The target is the transglycosylase SLT domain-containing protein of Spartinivicinus marinus.

Target sequence: MATPCHAEDIPGAYLQVAKKVGVPASVLYAIANQESRWKVPVKHVNVSRPWPWTLNVRGESRRFHTRQAAYQNLLNELKNDPNCSCDVGIMQVNWRWHKYRFRSAWDALDPMKNLVAGATYLKEMHDTTGDWQQAVKKYHSPGKTPKQLKNAAIYLKGFKQQWKKLY

Starting nanobody, numbered sequentially along the chain: QVQLQESGGGLVQPGGSLRLSCAASGRTFSRYDASWFRQAPGKEREFVAVAFWIGGGTFYADSVQGRFTVSRDDAKNTVYLQMNSLKPEDTAVYYCAIGNFGPGEESYDYWGQGTQVTVSS

This is the structural model for those sequences.
């Protein structure tokens, strides 16, 4: 039998959340890879995957080995700006606009809670657009200025490279 | 509902061997990384070994490297830990866990109840 690695490369947690929320698992996993893919920081392991201990603060990507380290870094930013435009976690959910989806910054870093929040947001973007590629664009850059539309198109291109690996 | 159940623990002399098993019900191990952790009395739970789903690789804590072997049989929905050359320091409750988010304890979605391993002369 030919290897079915594209369809069977989606990790179980993503299948579970995709089914629960009502989004395609391949789209969800490709977004997670686009947002937080990192080579697992374990010696002699050659595996890359979406990484939950990931922040982006004002364009600066930050990766941490532990949830606690990511959490302390995020708390320091929130002390200075409680509405930090900080992308948080495995789905890079923006704190300023989406913090209401979480009970706390600690919860926002929980891989499953973050994944559900990101998937739910993706579903909402699909509900308004009727199209998964448009939903993906709006997930990253929902605005309508020329710069925001250009950023959305660049994001979609990166997303398609990740998505192609699953087919 | 997923439940993981470890078995194969017991009392063994130093230098001896044990094979632990972890069986899942309600959910397959397929598409999940499978890992072993252990907790000795008065200590924090620590990572022992992982069998990654993607890529098929394994990784071991330095303290068990070369003595323990983790393996998985996804068709039987079971993960194994072969423990050789056992030392008193290996005495602990051993837990299996599955997840997709990394090797740290906070990254695992499902945990077993644990099985006691005692290495005593």
């Amino acid at each position: 039998m030919a290897t079915p690695c594209h369809a069977e490369d989606i990790p179980g947690a993503y299948l579970q959340v995709a089914k629960k929320v009502g989004v395609p698992a391949s789209v969800l996993y490709a977004i997670a890879n686009q947002e937080s893919r990192w080579k697992v920081p374990v010696k002699h392991v050659n595996v890359s995957r979406p990484w939950p201990w990931t922040l982006n603060v004002r364009g600066e990507s930050r990766r941490f080995h532990t949830r606690q380290a990511a959490y302390q870094n995020l708390l320091n930013e929130l002390k200075n700006d409680p509405n930090c435009s900080c992308d948080v976690g495995i789905m890079q959910v923006n704190w300023r606009w989406h913090k209401y989806r979480f009970r706390s910054a600690w919860d926002a870093l929980d891989p499953m809670k973050n994944l559900v929040a990101g998937a739910t947001y993706l579903k909402e973007m699909h509900d308004t657009t009727g199209d998964w590629q448009q939903a993906v664009k709006k997930y990253h850059s929902p605005g309508k200025t020329p710069k925001q539309l250009k950023n959305a198109a660049i994001y979609l291109k990166g997303f398609k490279q990740q998505w192609k690996k699953l087919y | 509902q997923v439940q993981l159940q470890e078995s194969g623990g017991g009392l063994v002399q130093p230098g001896g061997s044990l094979r632990l098993s972890c069986a899942a019900s309600g959910r397959t191990f397929s598409r999940y990384d499978a890992s072993w952790f252990r907790q000795a009395p008065g200590k924090e739970r620590e990572f022992v070994a992982v069998a990654f789903w993607i890529g098929g690789g394994t990784f071991y804590a330095d303290s068990v490297q070369g003595r323990f072997t983790v393996s998985r049989d996804d068709a039987k929905n079971t993960v194994y830990l072969q423990m050789n050359s056992l030392k008193p320091e290996d005495t602990a409750v051993y837990y299996c866990a599955i997840g997709n988010f990394g090797p740290g304890e906070e990254s695992y979605d499902y945990w077993g109840q644990g099985t006691q391993v005692t290495v005593s002369s």

Every structure and binding outcome here comes from computation, not from measurement.

## Variant 1: F101Y and D109E

After F101Y and D109E, both in CDR3, predicted affinity is reduced. In the starting design, which serves as the first template, F101 sits among target A13, Y14, I90, P111 and L115, while D109 only grazes target A13 and M112. The variant has no reliable pose, so any explanation is an inference: tyrosine may bring an unwelcome hydroxyl into a largely nonpolar pocket.

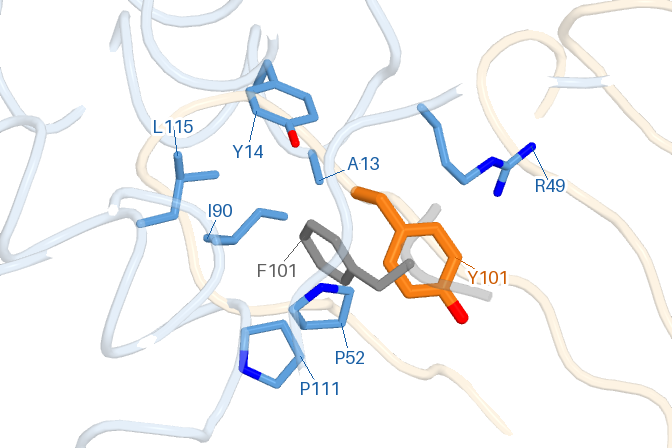
F101Y laid onto the template's pose, with the old side chain gray, the new one orange, and target residues including Y14, I90 and P111 blue. Here and below, any dashes link polar atoms that lie close in one sampled model; some don't hold up in repeat predictions, and the text doesn't count them.

## Variant 2: N100Y and E106A

Where N100Y and E106A are made, modelled affinity slips. N100, in CDR3, rests against target P11 and A13 and hydrogen-bonds to the backbone of target G12 and A13, while its own backbone bonds to target R49. E106 makes only marginal contact. The variant cannot be placed with confidence, but a tyrosine ring seems unlikely to reproduce the bonds of a compact amide.

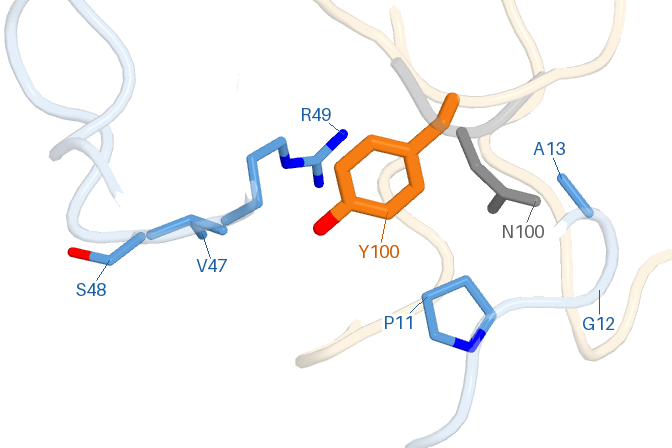
N100Y on the template's pose, near target P11, G12, A13 and R49.

## Variant 3: Y32W and N100E

With Y32W and N100E in place, predicted binding falls, and the new contacts are uncertain. Y32, in CDR1, lies against target G12, where tryptophan would need more room. Glutamate at 100 adds length and charge and, unlike asparagine, cannot donate a side-chain hydrogen bond. Either edit could be responsible.

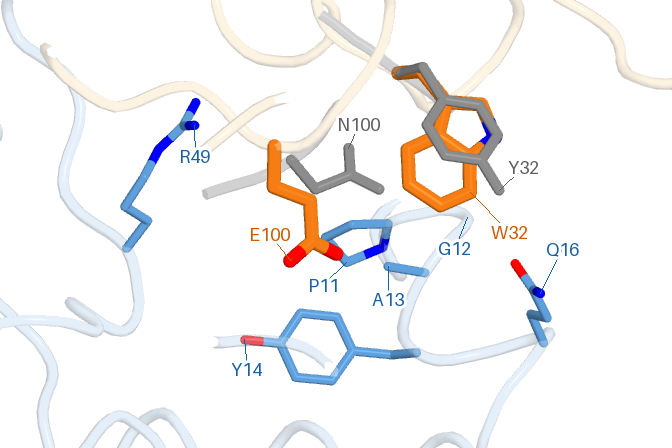
N100E and Y32W on the template's pose, near target G12, A13 and Q16.

## Variant 4: R31L and Y110K

For R31L and Y110K, the prediction is that binding is down. R31, in CDR1, hydrogen-bonds to the backbone of target I10, lies along target P11 and L15, and shares a backbone-to-backbone bond with target G12. Y110, in CDR3, bonds to target Q16. No dependable pose emerges, but leucine has no polar group to offer target I10, which may explain part of the loss.

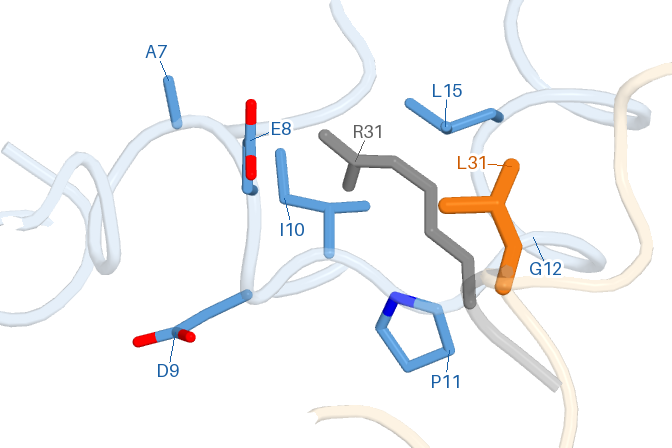
R31L on the template's pose, near target I10, P11, G12 and L15.

## Variant 5: N100Y and S107M

The pair N100Y and S107M weakens computed affinity and leaves the binding geometry unresolved. S107, in CDR3, only brushes target W53, so it has little contact to lose. N100Y has now fared poorly with two different partners, which points toward the asparagine's bonds to target G12 and A13 without isolating them.

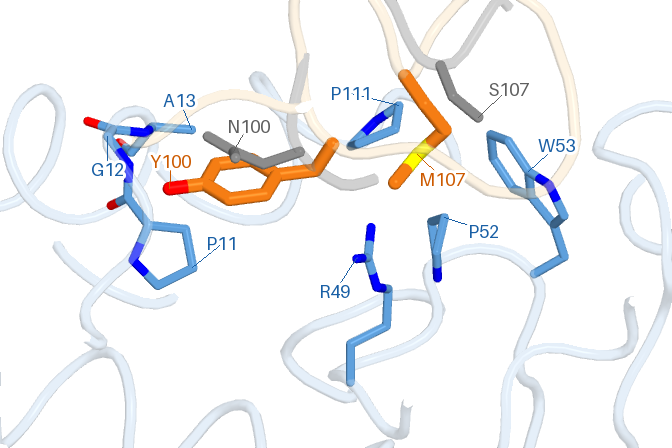
N100Y and S107M on the template's pose, near target G12, A13 and W53.

## Variant 6: F59K and P103G

Taken together, F59K and P103G appear to disfavor binding in the model. F59, in CDR2, covers target V42 and V45, and P103, in CDR3, leans on target W51. Lysine brings charge to a nonpolar patch, while glycine removes a ring and loosens the loop. Both are plausible costs, though no trustworthy pose is available to check them.

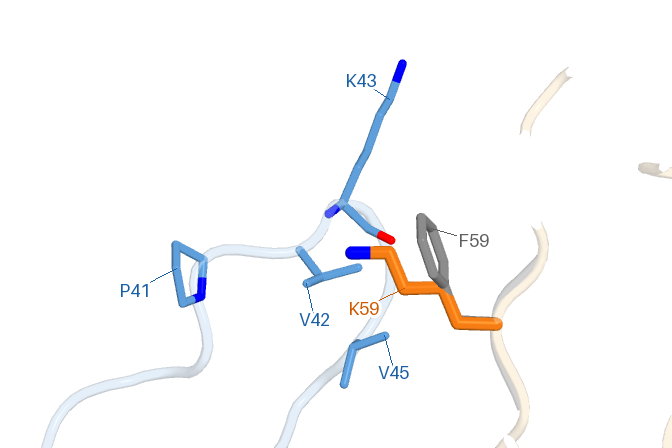
F59K on the template's pose, near target V42, K43 and V45.

## Variant 7: R31L and G102L

Expected affinity after R31L and G102L is reduced, with no settled pose. Position 31 again gives up the side chain that bonds to target I10. G102, in CDR3, lies just within reach of target R49 and W51, and leucine there may crowd them or restrict the loop's backbone.

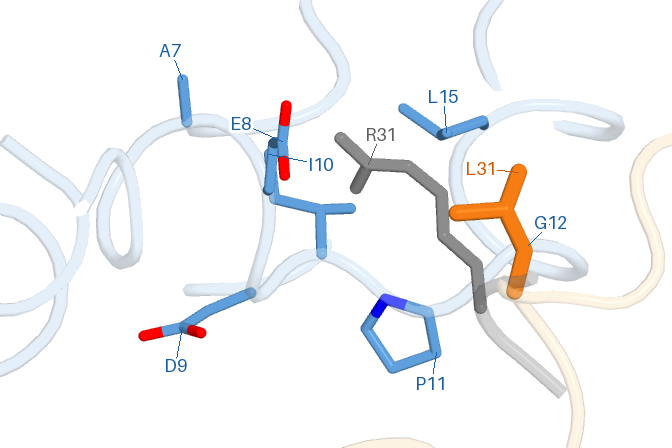
R31L on the template's pose, beside target A7 through G12 and L15.

## Variant 8: I54L and N100R

Where I54L and N100R are made, predicted affinity drops. I54, in CDR2, touches target P11, and leucine is a conservative replacement. The variant's contacts cannot be assigned, but N100R is the likelier cause, since it trades a short amide for a long, positive side chain near target R49. The starting design remains the template.

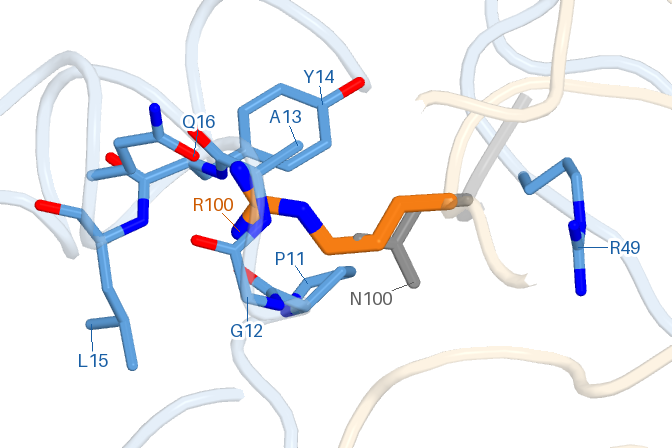
N100R on the template's pose, near target G12, A13 and R49.

## Variant 9: F59V

With F59V in place, modelled binding rises sharply. Valine keeps the contacts that phenylalanine makes with target V42 and V45, and binder P103 gains one with target V40. Because the edit stands alone, the gain belongs to it, although the contacts hardly explain its size. A smaller side chain that stays nonpolar, unlike the earlier lysine, may let the binder seat more closely. This variant becomes the template.

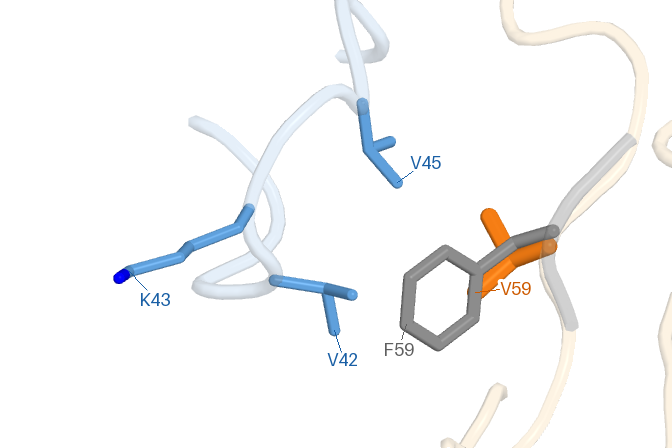
F59V with target V42, K43 and V45.

## Variant 10: I54G and Y110N

For I54G and Y110N, the prediction is that binding is up. In the current template, I54 only skims target D9 and V47, and Y110 bonds to target Q16. Neither replacement keeps a steady contact. Elsewhere, binder R27 picks up a hydrogen bond to target Q16, R31 meets target D9, and the T58 backbone bonds to target H44, while F52 loses target R49 and P103 loses target V40. The benefit may therefore come indirectly, from loops resettling. Both edits are carried forward.

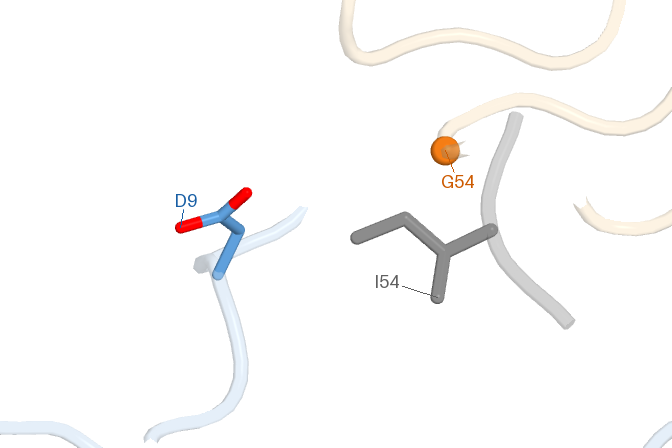
I54G with target D9.

## Variant 11: F101I

Taken on its own, F101I is predicted to disfavor binding strongly. The template's phenylalanine contacts target A13, Y14, I90, P111, M112 and L115, whereas the variant finds no convincing pose. Isoleucine is also hydrophobic, but it is shorter and branches near the backbone. Read alongside the tyrosine variant, this suggests that the pocket suits a flat ring with no polar tip.

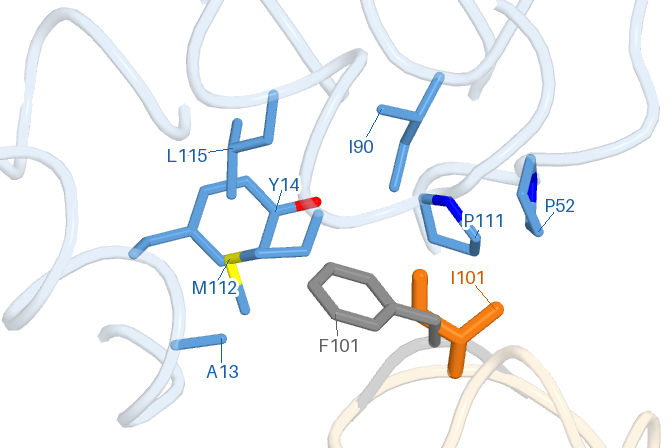
F101I with target Y14, I90, P111, M112 and L115.

## Variant 12: F52Y and N100F

After F52Y and N100F, computed affinity is greatly reduced and the pose is in doubt. F52, in CDR2, sits against target V45 and V47, whose side chains offer no partner for a hydroxyl. Phenylalanine at 100 cannot form the side-chain bonds to target G12 and A13, a likely cost that fits every other replacement of N100.

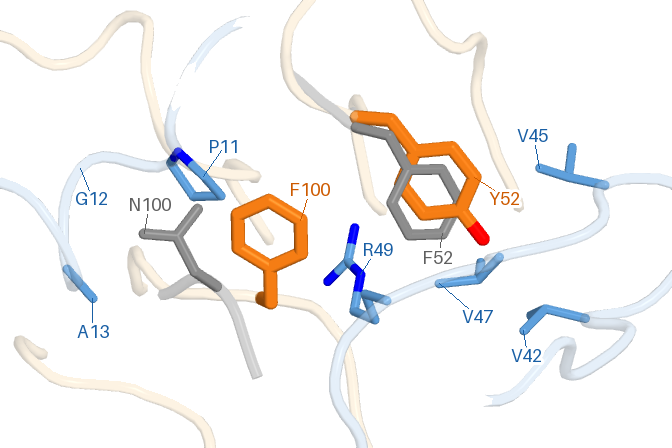
N100F and F52Y on the template's pose, near target G12, A13, V45 and V47.

## Variant 13: S107G and D109L

The pair S107G and D109L improves predicted affinity. D109 scarcely reaches target M112, but leucine packs against it, a natural match of two nonpolar side chains. S107 has no steady contact in this template, and glycine only brushes target W53.

Other contacts shift too. Binder F52 regains target R49, the G102 backbone bonds to that same arginine, and F101 reaches target P52. In exchange, binder Y32, T58 and V59 lose contacts with target A13, H44 and K43, respectively. New packing and a more pliable CDR3 may both contribute, and both edits join the template.

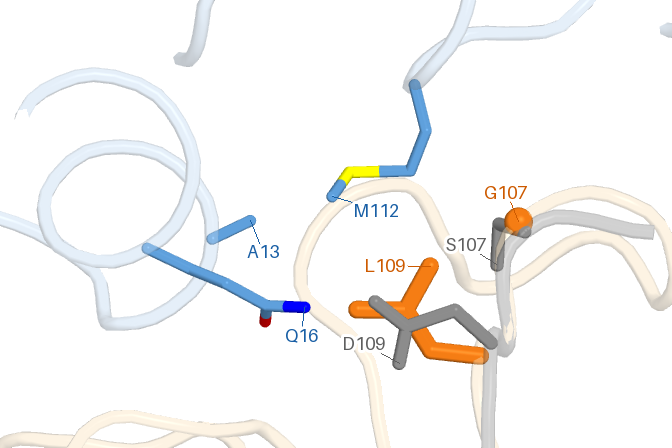
D109L and S107G with target A13, Q16 and M112.

## Variant 14: R27N and R31M

Where the CDR1 edits R27N and R31M are made, modelled affinity falls steeply. Position 27 loses only a faint contact with target Q16. Methionine at 31 keeps the backbone bond to target G12 and the packing against target L15, but loses the bond to target I10 and the contact with target P11. Binder Y32 also loses its hydrogen bond to target G12, and framework D62 its salt bridge with target K43. The contacts make R31M the stronger suspect.

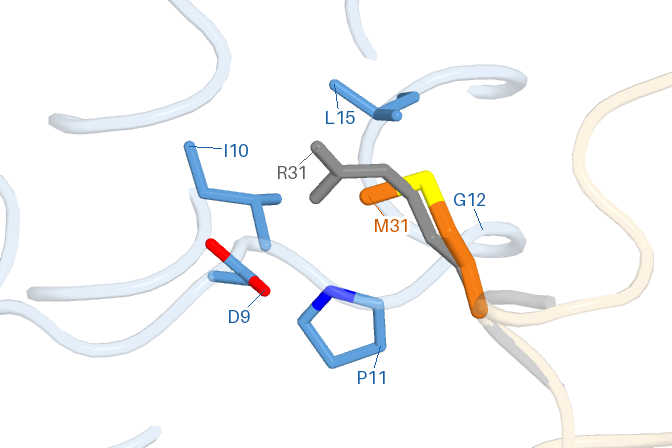
R31M with target I10, P11, G12 and L15.

## Variant 15: R31K and Y32I

With R31K and Y32I in place, expected binding falls sharply. Lysine keeps the charge and the backbone bond to target G12, yet it leaves target I10, P11 and L15 to bond with the backbone of target A7 and rest on target E8. Isoleucine at 32 hardly meets target G12, which tyrosine both covers and hydrogen-bonds. Binder E106 also loses its salt bridge with target R67. Positive charge alone seems not to reproduce arginine's contacts, though Y32I may share the blame.

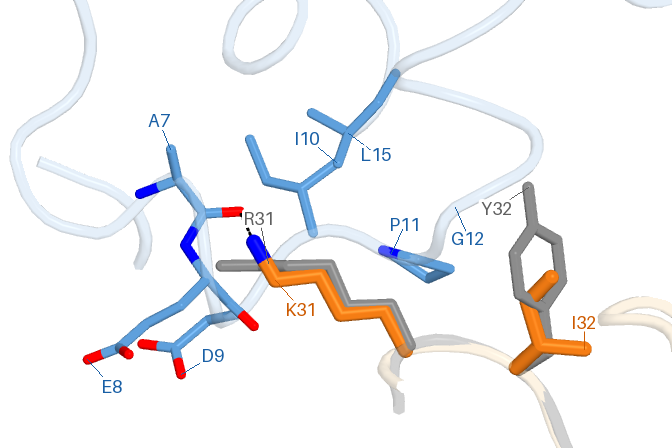
R31K and Y32I with target A7, E8, I10 and G12.

## Variant 16: T58R and G102R

For T58R and G102R, the prediction is that binding is far down, with no secure pose. T58, in CDR2, makes only glancing contact with target V45, while the G102 backbone now bonds to target R49. Arginine at 102 could distort that bond and repel the target's arginine, but its effect cannot be separated from that of T58R.

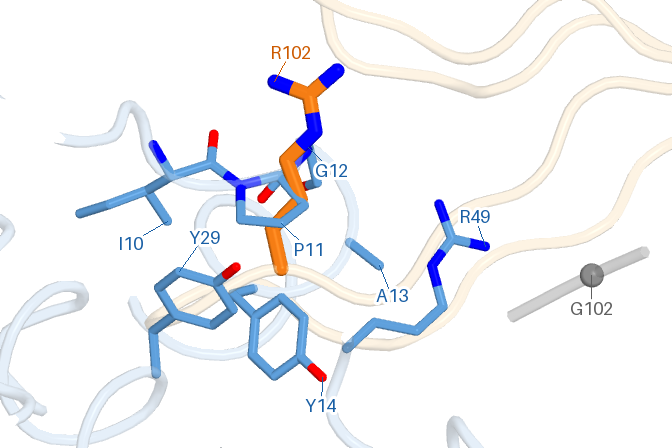
G102R on the template's pose, near target P11, Y14 and R49.

## The resulting design

The best design is variant 13, which carries I54G, F59V, S107G, D109L and Y110N. It is predicted to bind far better than the start, and its interface is modelled with confidence.

Final sequence: QVQLQESGGGLVQPGGSLRLSCAASGRTFSRYDASWFRQAPGKEREFVAVAFWGGGGTVYADSVQGRFTVSRDDAKNTVYLQMNSLKPEDTAVYYCAIGNFGPGEEGYLNWGQGTQVTVSS

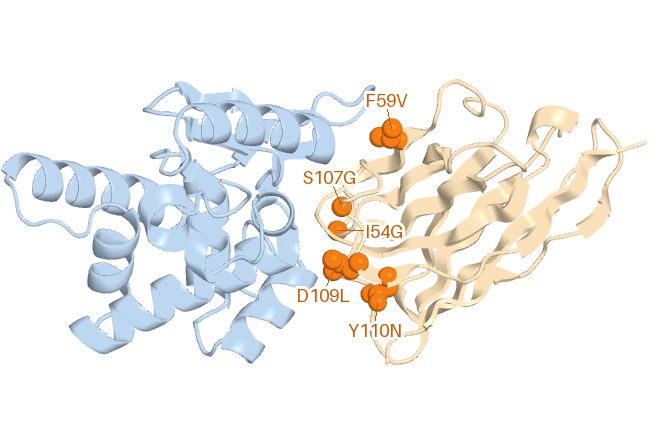
The final complex, with the target pale blue, the binder pale orange, and side chains that differ from the start as orange spheres.

The predictions favor a binder that fills the target's nonpolar pocket around Y14, I90 and P111 with phenylalanine at 101, and hydrogen-bonds to the target backbone from I10 to A13 through R31, Y32 and N100. The case for F101 includes a single edit, while that for the other three rests on contacts and paired edits.

Target R49 is held by a salt bridge from binder D33, packing from F52, and backbone bonds from N100 and G102. Binder W53 covers target D9 to P11, P103 meets target W51, and D62 and E106 pair with target K43 and R67. Binder D33, W53 and D62 are never edited, so their importance is untested.

Around this core, the predictions favor a small nonpolar residue at 59, facing target V42 and V45. Paired edits also support leucine at 109 against target M112, and smaller side chains at 54, 107 and 110. They argue against replacing R31 or N100, putting tyrosine or isoleucine at 101, adding bulk at 102, or bringing a positive charge to 59.